The target was the uncharacterized protein PM0491 from Pasteurella multocida.

Target sequence: MQLVFSYIEHKSQVIPVCFWKENHQLHPLTGYLNDPMGGLNYFAFLDKVLSMLRDEDIQQGDISSNSWGVEIHGDQVYFCFLFAQEDTSLHFALSRAVLIDILVLWLAFRSQKPVAGYQEVLSFAEA

Starting antibody Fv, with VH and VL each numbered sequentially: VH: QVQLVQSGAEVKKPGASVKVSCKASGYTFTSYPIHWVRQAPGQGLEWMGYIYPGDGETKYNEKFRGKATMTSDTSASTAYMELSSLRSDDTAVYYCARPARYAYAFKYWGQGTTVTVSS VL: DIVMTQSPSTLSASVGDRVTITCKASQDVYKFVAWYQQKPGKAPKLLISDASKLRSGVPSRFSGSGSGTEFTLTISSLQPDDFATYFCQQDYFYPWTFGQGTKLEIK

The predicted pose of the binder on its target:
């Protein structure tokens, strides 16, 4: 599966987006990465999340966004959509180590100068 | 406990090759990358690249592409680095290292392998 | 490649002194900086990861701080065991790079 980080032009601004190359439907991982943080600096949110994920003493923890419930359980991270928590089609599990790698790359992507049409494509072993 | 044990010192002539081994124990070998770091005499540390033993994925510092070849043997829990076409400026201590859990920083290091290239 | 520049290159100090070593990155590396201690003939030892996380088993007199491009390692009260060479390293962008080292010597 291929995860795409892209800068797109929207309303005279260049903004970062994340989507699956094969399917643009709502997905927990891309939903989480794209989720607005309601008045918080997005980099402050990523800092908190990465700090928790990279702390070996944390075996259970809550790294939820506004719309996505995301929980650390040992070596795994579990996702659900907060506005439809019983919808198992929006449940997702990912290796904690893989999520760390994705978030480091996402942070790096968001930290460079925005250039419309610029993309980075990430290929990961399937979860 | 995690240990990385490297092969012994090597003395080589220019143009030869050398293969350094790094035997891992105390953890699941395929779950972590093995990195290689060199230190020339009296100099600092230089990251050379890694191999992920599970799938054989490698990443090289471009400075060492073509010079270094990283491989692994999962049945022996051993990573290897081969240096080709040795020159005198390849004289260094070569370390293998493994990241900490959930971090990229190198928590575990081999004892180092001294490679000396002299005519 | 991201250049990590340490200062000073050599530092002379006495037991009990507070010492500070600085590392500057040529571009923003966020907080992805580690600090290592190395004694002659030995492999490096990880002290600090993610700029400020003290690793298990490292004495509490060691501390790290910084983000972005400027990072510091501080030893609050120097002990005889602390005379060594110290390296910073960024692990954010490939290739990962180390500072040139700071040799901490007895005055």
């Amino acid at each position: 599966m291929q995860l795409v980080f892209s800068y797109i032009e929207h309303k005279s601004q260049v903004i970062p987006v994340c989507f699956w190359k094969e399917n643009h439907q709502l997905h927990p991982l891309t939903g989480y990465l794209n989720d607005p943080m309601g008045g918080l600096n997005y980099f402050a949110f990523l800092d908190k999340v990465l700090s928790m994920l990279r702390d070996e003493d944390i075996q259970q923890g809550d790294i939820s966004s506004n719309s996505w419930g995301v929980e650390i359980h040992g070596d795994q991270v579990y996702f659900c959509f907060l506005f439809a928590q019983e919808d198992t089609s929006l449940h997702f599990a990912l290796s904690r180590a893989v999520l760390i790698d994705i978030l480091v790359l996402w942070l790096a992507f968001r930290s460079q100068k925005p250039v419309a049409g610029y993309q980075e494509v990430l290929s990961f072993a399937e979860a | 406990q995690v240990q990385l044990v490297q092969s012994g010192a090597e003395v080589k002539k220019p143009g030869a090759s050398v293969k350094v081994s790094c035997k891992a124990s105390g953890y699941t070998f395929t779950s972590y990358p093995i990195h290689w770091v060199r230190q020339a005499p009296g100099q600092g540390l230089e990251w050379m690249g890694y191999i992920y033993p599970g799938d054989g994925e490698t990443k090289y510092n471009e400075k060492f592409r073509g010079k270094a070849t990283m491989t692994s043997d999962t049945s022996a829990s051993t990573a290897y680095m081969e240096l080709s076409s040795l020159r005198s400026d390849d004289t260094a201590v070569y370390y293998c290292a493994r990241p900490a859990r959930y971090a990229y920083a190198f928590k575990y290091w081999g004892q180092g392998t001294t490679v000396t290239v002299s005519s | 490649d991201i250049v990590m520049t340490q200062s000073p290159s050599t530092l002379s100090a006495s037991v009990g002194d507070r010492v500070t070593i600085t590392c500057k990155a040529s571009q923003d590396v966020y907080k992805f900086v580690a600090w290592y201690q190395q004694k002659p003939g030995k492999a490096p030892k990880l002290l600090i990861s993610d700029a400020s996380k003290l690793r298990s088993g490292v004495p509490s007199r060691f501390s790290g701080s910084g983000s972005g491009t400027e990072f510091t390692l501080t030893i609050s009260s120097l002990q005889p065991d602390d005379f060594a060479t110290y390296f910073c390293q960024q692990d954010y962008f490939y290739p990962w790079t180390f500072g040139q080292g700071t040799k901490l010597e007895i005055k």

Nothing here was measured; all structures and effects on binding were predicted.

The first trial was VH Tyr102→Gln, in CDR-H3. The tyrosine lay against target Arg54, Glu56, Arg96 and Ile100 and hydrogen-bonded to Asp75. The edited binder was predicted to fall far short of the starting design, which served as the reference. No reliable pose emerged, suggesting that a polar amide could not replace the ring's packing.

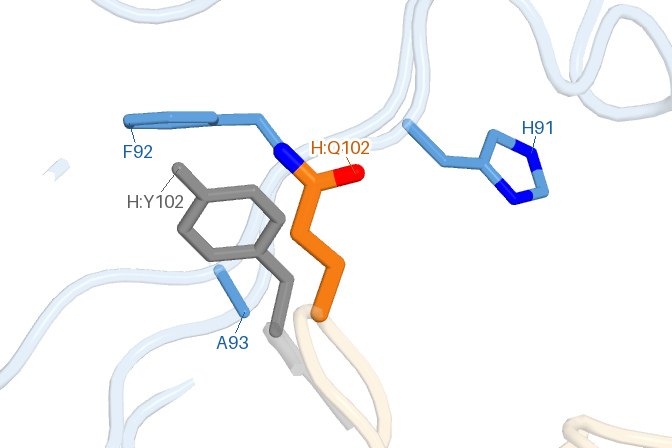
VH Tyr102→Gln near target His91, Phe92 and Ala93, with the old binder overlaid on the new pose, the old side chain gray, the new one orange and target residues blue. These views use one predicted model apiece and draw its polar contacts as dashes; the description keeps to bonds found in a majority of the models.

Next came VL Tyr92→Met, in CDR-L3, where the tyrosine rested on target Val104, Leu107 and Ala108 and hydrogen-bonded to the Ala108 backbone. Predicted binding stayed about level, and the reference stood. Methionine kept the packing on target Leu107 and Ala108, while the pose shifted and VL Lys31 lost its hydrogen bond to target Ser51. A flexible nonpolar side chain apparently served this patch about as well as the ring.

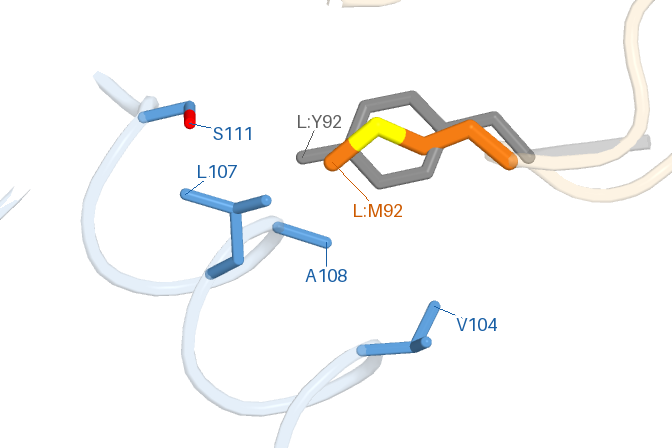
VL Tyr92→Met beside target Val104, Leu107, Ala108 and Ser111.

The third trial was VH Tyr102→Gln + VL Lys31→Glu. It replaced the same CDR-H3 tyrosine along with a CDR-L1 lysine that formed a salt bridge with target Asp47 and a hydrogen bond with Ser51. The computed verdict was much worse binding, and the complex had no dependable pose. Glutamate might be repelled by target Asp47, but the glutamine had been very damaging alone, so the charge reversal could not be judged.

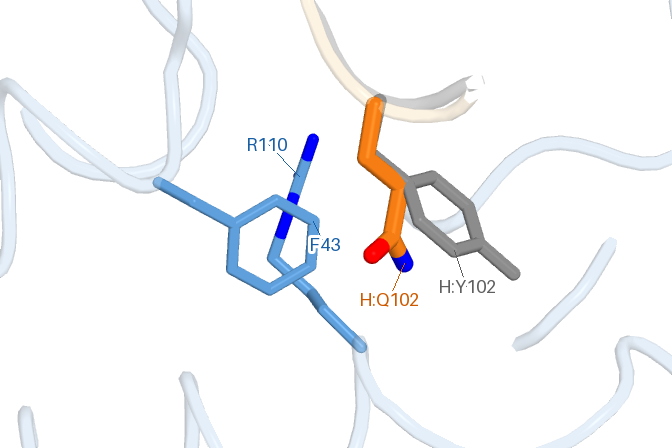
VH Tyr102→Gln near target Phe43 and Arg110, with the old binder superposed on the new pose.

VL Arg55→Asn, in CDR-L2, replaced an arginine that paired with target Glu56. This was a large predicted regression from the reference, and the binder could not be placed with confidence. Asparagine is short and neutral, so loss of the salt bridge was a plausible cause, though an effect on the loop itself was also possible.

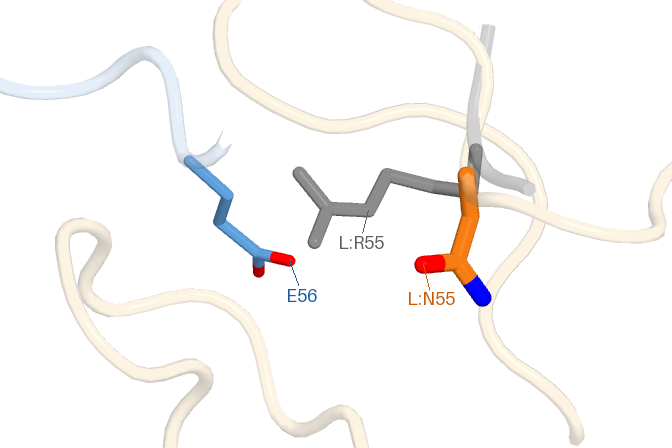
VL Arg55→Asn with target Glu56.

VL Tyr92→Leu returned to the ring that covered target Val104, Leu107 and Ala108. With leucine, the modelled complex appeared more stable, and this design became the reference. Leucine only grazed target Val104 and Leu107 and made no backbone hydrogen bond. Elsewhere, VL Tyr30 gained packing against target Phe43, and VL Lys31 let go of target Ser51. The leucine's own contacts did not explain the gain. Perhaps a compact, branched side chain let neighboring CDR-L1 settle in a way that the longer tyrosine and methionine had not.

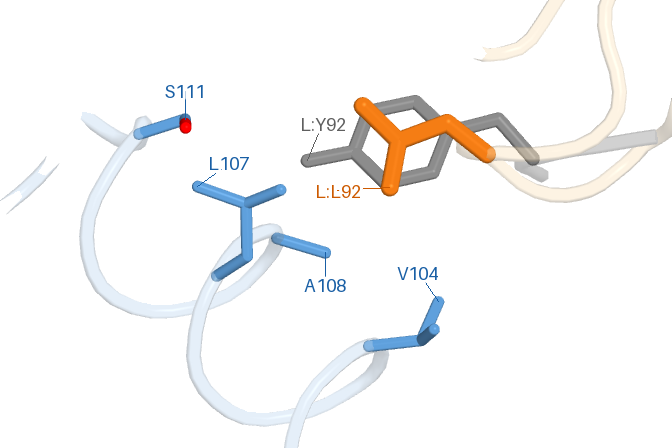
VL Tyr92→Leu beside target Val104, Leu107, Ala108 and Ser111.

VL Lys53→Arg changed a CDR-L2 lysine that formed a salt bridge with target Asp55. This binder roughly matched the reference in predicted binding and was not kept. Arginine preserved the bridge and also packed against the aspartate, but VL Arg55 lost its pairing with target Glu56. The gain and loss may have cancelled.

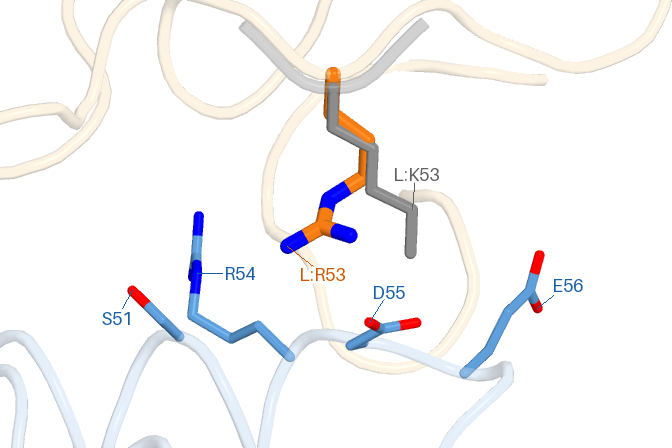
VL Lys53→Arg with target Ser51, Arg54, Asp55 and Glu56.

The seventh trial was VH Asp55→Asn + VL Phe93→Leu. The aspartate, in CDR-H2, touched target Ala125, and the phenylalanine, in CDR-L3, leaned on target Ala108. Predicted binding went up slightly, and both edits entered the reference. The asparagine had no consistent partner on the target, and the leucine merely brushed target Ala108. These thinner contacts offered no explanation, and the trial could not separate the two edits.

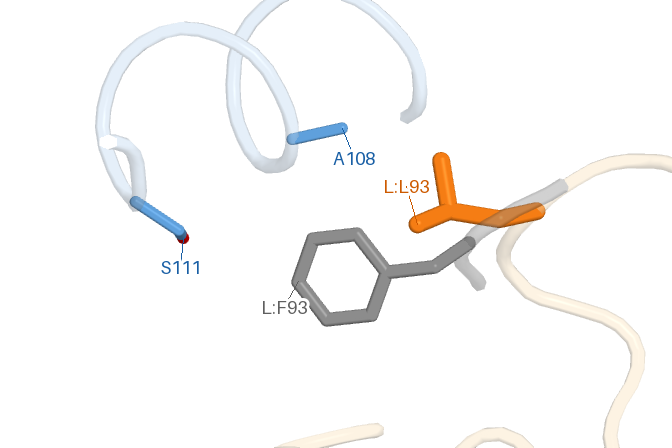
VL Phe93→Leu near target Ala108 and Ser111.

VL Leu93→Phe then restored the ring where leucine had been skimming target Ala108. The computed verdict was essentially steady binding, so leucine stayed. Phenylalanine packed against target Ala108 and Ser111, while VL Tyr30 lost its own packing on that serine. The position seemed to accept either residue. This hinted that VH Asp55→Asn lay behind the previous gain, although so small a difference was hard to assign.

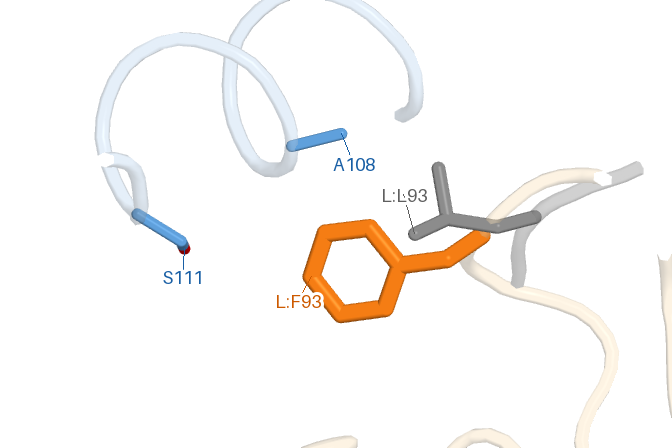
VL Leu93→Phe near target Ala108 and Ser111.

VH Tyr102→Leu removed the ring lying among target Arg54, Glu56, Arg96 and Ile100, along with the hydroxyl that reached Asp75. The prediction showed no real change from the reference, which kept its tyrosine. Leucine packed against the same residues without the hydrogen bond, and VH Arg101 came close to the like-charged target Arg96. Set beside glutamine, this suggested that nonpolar bulk mattered more than the hydroxyl. Even charged residues such as arginine and glutamate offer aliphatic stems to pack against.

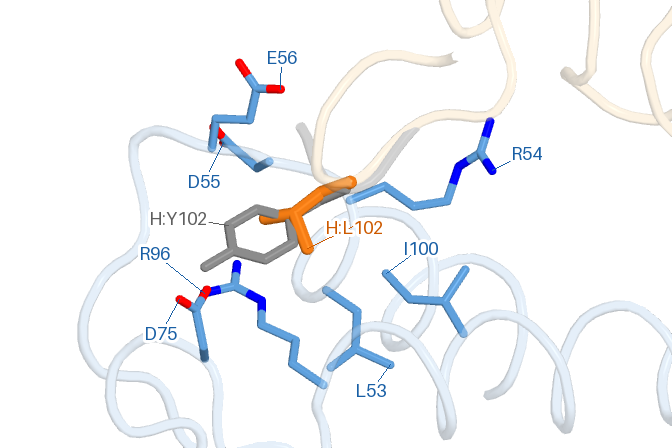
VH Tyr102→Leu among target Arg54, Glu56, Asp75, Arg96 and Ile100.

VL Phe32→Trp enlarged a CDR-L1 ring seated against target Arg54, Val104 and Leu107. Carrying tryptophan, the modelled complex appeared far less stable than the reference. The indole kept target Arg54 and Leu107 but traded Val104 for Leu50. Contacts in CDR-H3 changed too: VH Tyr102 gave up target Ile100 and packed against Asp75, VH Tyr104 picked up that isoleucine, and VH Arg101 met target Glu56. The larger ring probably fitted poorly and disturbed its neighbors, despite the added contacts.

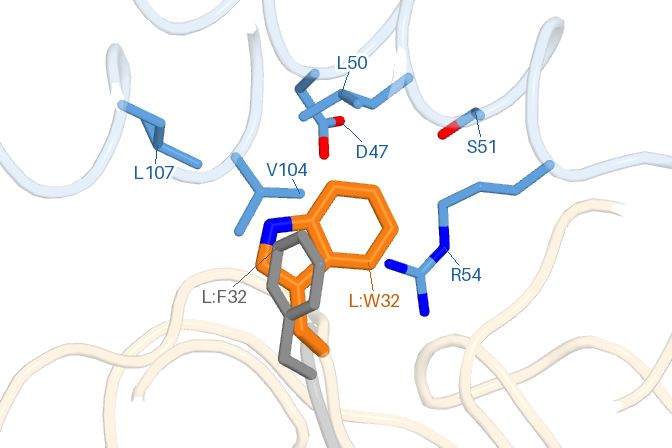
VL Phe32→Trp among target Leu50, Arg54, Val104 and Leu107.

VL Lys31→Arg exchanged the lysine paired with target Asp47 for another base. The binder was predicted to perform about as well as the reference, and the lysine remained. Arginine held the salt bridge and hydrogen-bonded to target Ser51. In addition, VL Lys53 packed against target Asp55, and VL Asp91 paired with target Arg54. The extra contacts brought no clear benefit, so either positive side chain seemed sufficient.

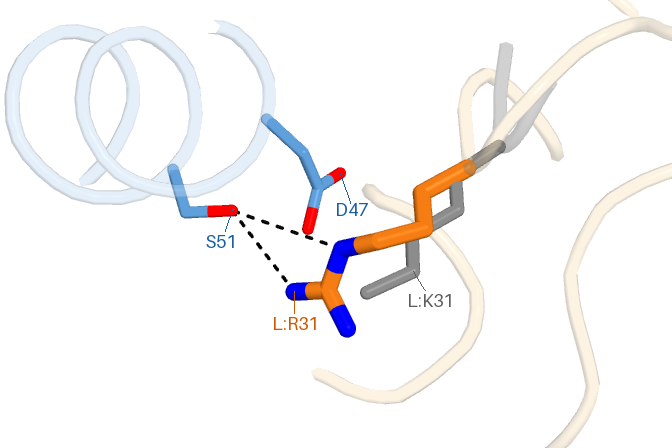
VL Lys31→Arg with target Asp47 and Ser51.

VH Tyr102→Asn put a small amide in place of the ring that spanned target Arg54, Glu56, Arg96 and Ile100. It was a steep predicted step down from the reference, with no trustworthy pose. Both amides had now fared badly where leucine was tolerated, strengthening the inference that this site needed hydrophobic packing.

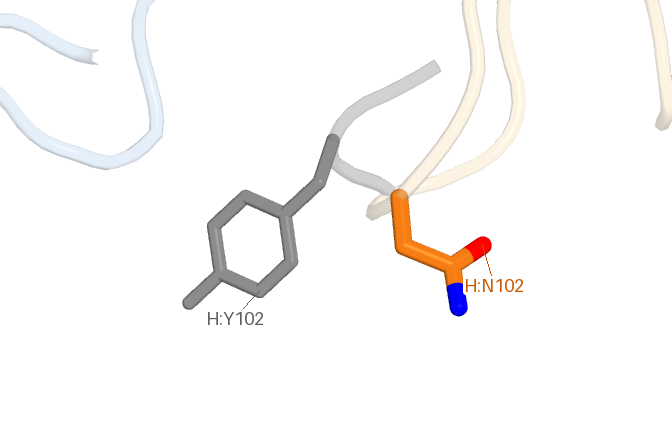
VH Tyr102→Asn, with the old binder overlaid on the new pose and no target residue near enough to draw.

VL Phe32→Gly removed the side chain contacting target Arg54, Val104 and Leu107. Predicted binding went down, and the edit was dropped. The binder adopted a different pose, in which glycine made only glancing contact with target Lys48. The ring presumably helped hold the original orientation, although deleting it cost less than enlarging it.

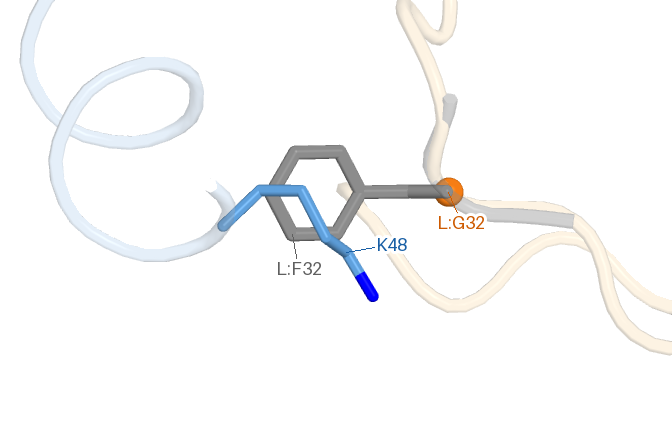
VL Phe32→Gly near target Lys48, with the old binder superposed on the new pose.

VL Lys53→Arg again replaced the lysine paired with target Asp55, now in a reference carrying VH Asn55 and VL Leu93. The computed verdict was slightly improved binding, and the edit was kept. Arginine retained the salt bridge, packed against the aspartate and hydrogen-bonded to the backbone of target Ser51. That bond, absent in the earlier arginine trial, may have supplied the margin, but the benefit was small and perhaps dependent on the background.

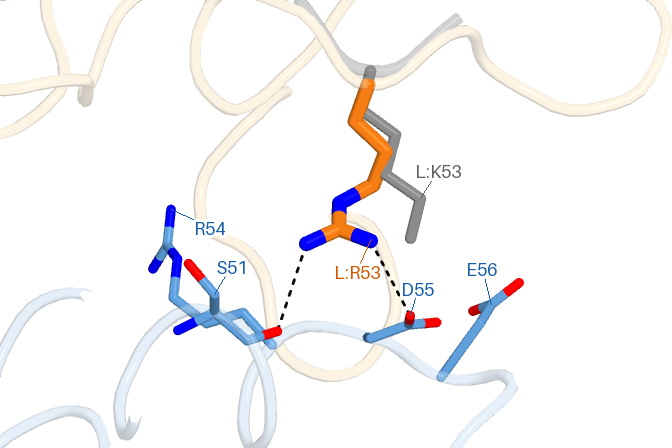
VL Lys53→Arg beside target Ser51, Arg54, Asp55 and Glu56.

The best design overall carried VH Asp55→Asn + VL Lys53→Arg + VL Tyr92→Leu + VL Phe93→Leu. It ranked far above the start in predicted binding, with a confidently modelled interface.

Its sequence: VH: QVQLVQSGAEVKKPGASVKVSCKASGYTFTSYPIHWVRQAPGQGLEWMGYIYPGNGETKYNEKFRGKATMTSDTSASTAYMELSSLRSDDTAVYYCARPARYAYAFKYWGQGTTVTVSS VL: DIVMTQSPSTLSASVGDRVTITCKASQDVYKFVAWYQQKPGKAPKLLISDASRLRSGVPSRFSGSGSGTEFTLTISSLQPDDFATYFCQQDLLYPWTFGQGTKLEIK

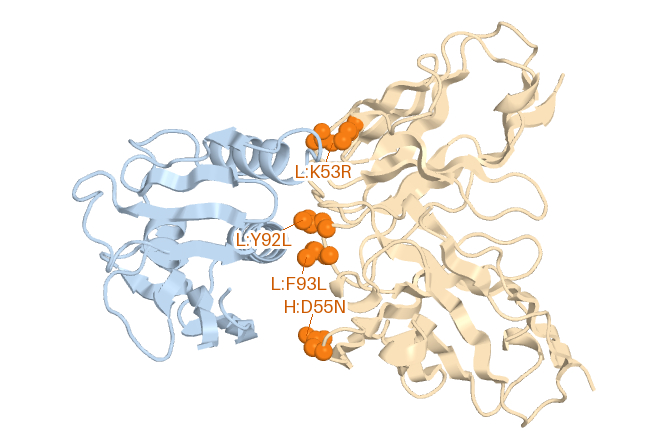
The whole final complex, with the target pale blue, the binder pale orange and side chains that differ from the start as orange spheres.

Against this target, the predictions favored well-fitted hydrophobic anchors surrounded by complementary charges. VH position 102 needed a substantial nonpolar surface, from tyrosine or leucine, and VL position 32 did best with phenylalanine. Leucine was preferred at VL position 92, while VL position 93 took leucine or phenylalanine. VH Tyr104 against target Asp101 and Val104, and VL Tyr30 against target Phe43, Leu107 and Ser111, extended this surface but were never varied.

Around it, the models favored lysine or arginine at VL position 31 facing target Asp47, and a base at VL position 53 facing target Asp55, with at most a slight edge for arginine. The salt bridges from VH Arg101 to target Asp75 and from VL Asp50 to target Arg54 were present at both start and finish, though untested. VL Arg55 appeared worth keeping, even though its bridge to target Glu56 was not among the final contacts. The predictions argued against an amide at VH position 102, asparagine at VL position 55, and either tryptophan or glycine in place of VL Phe32.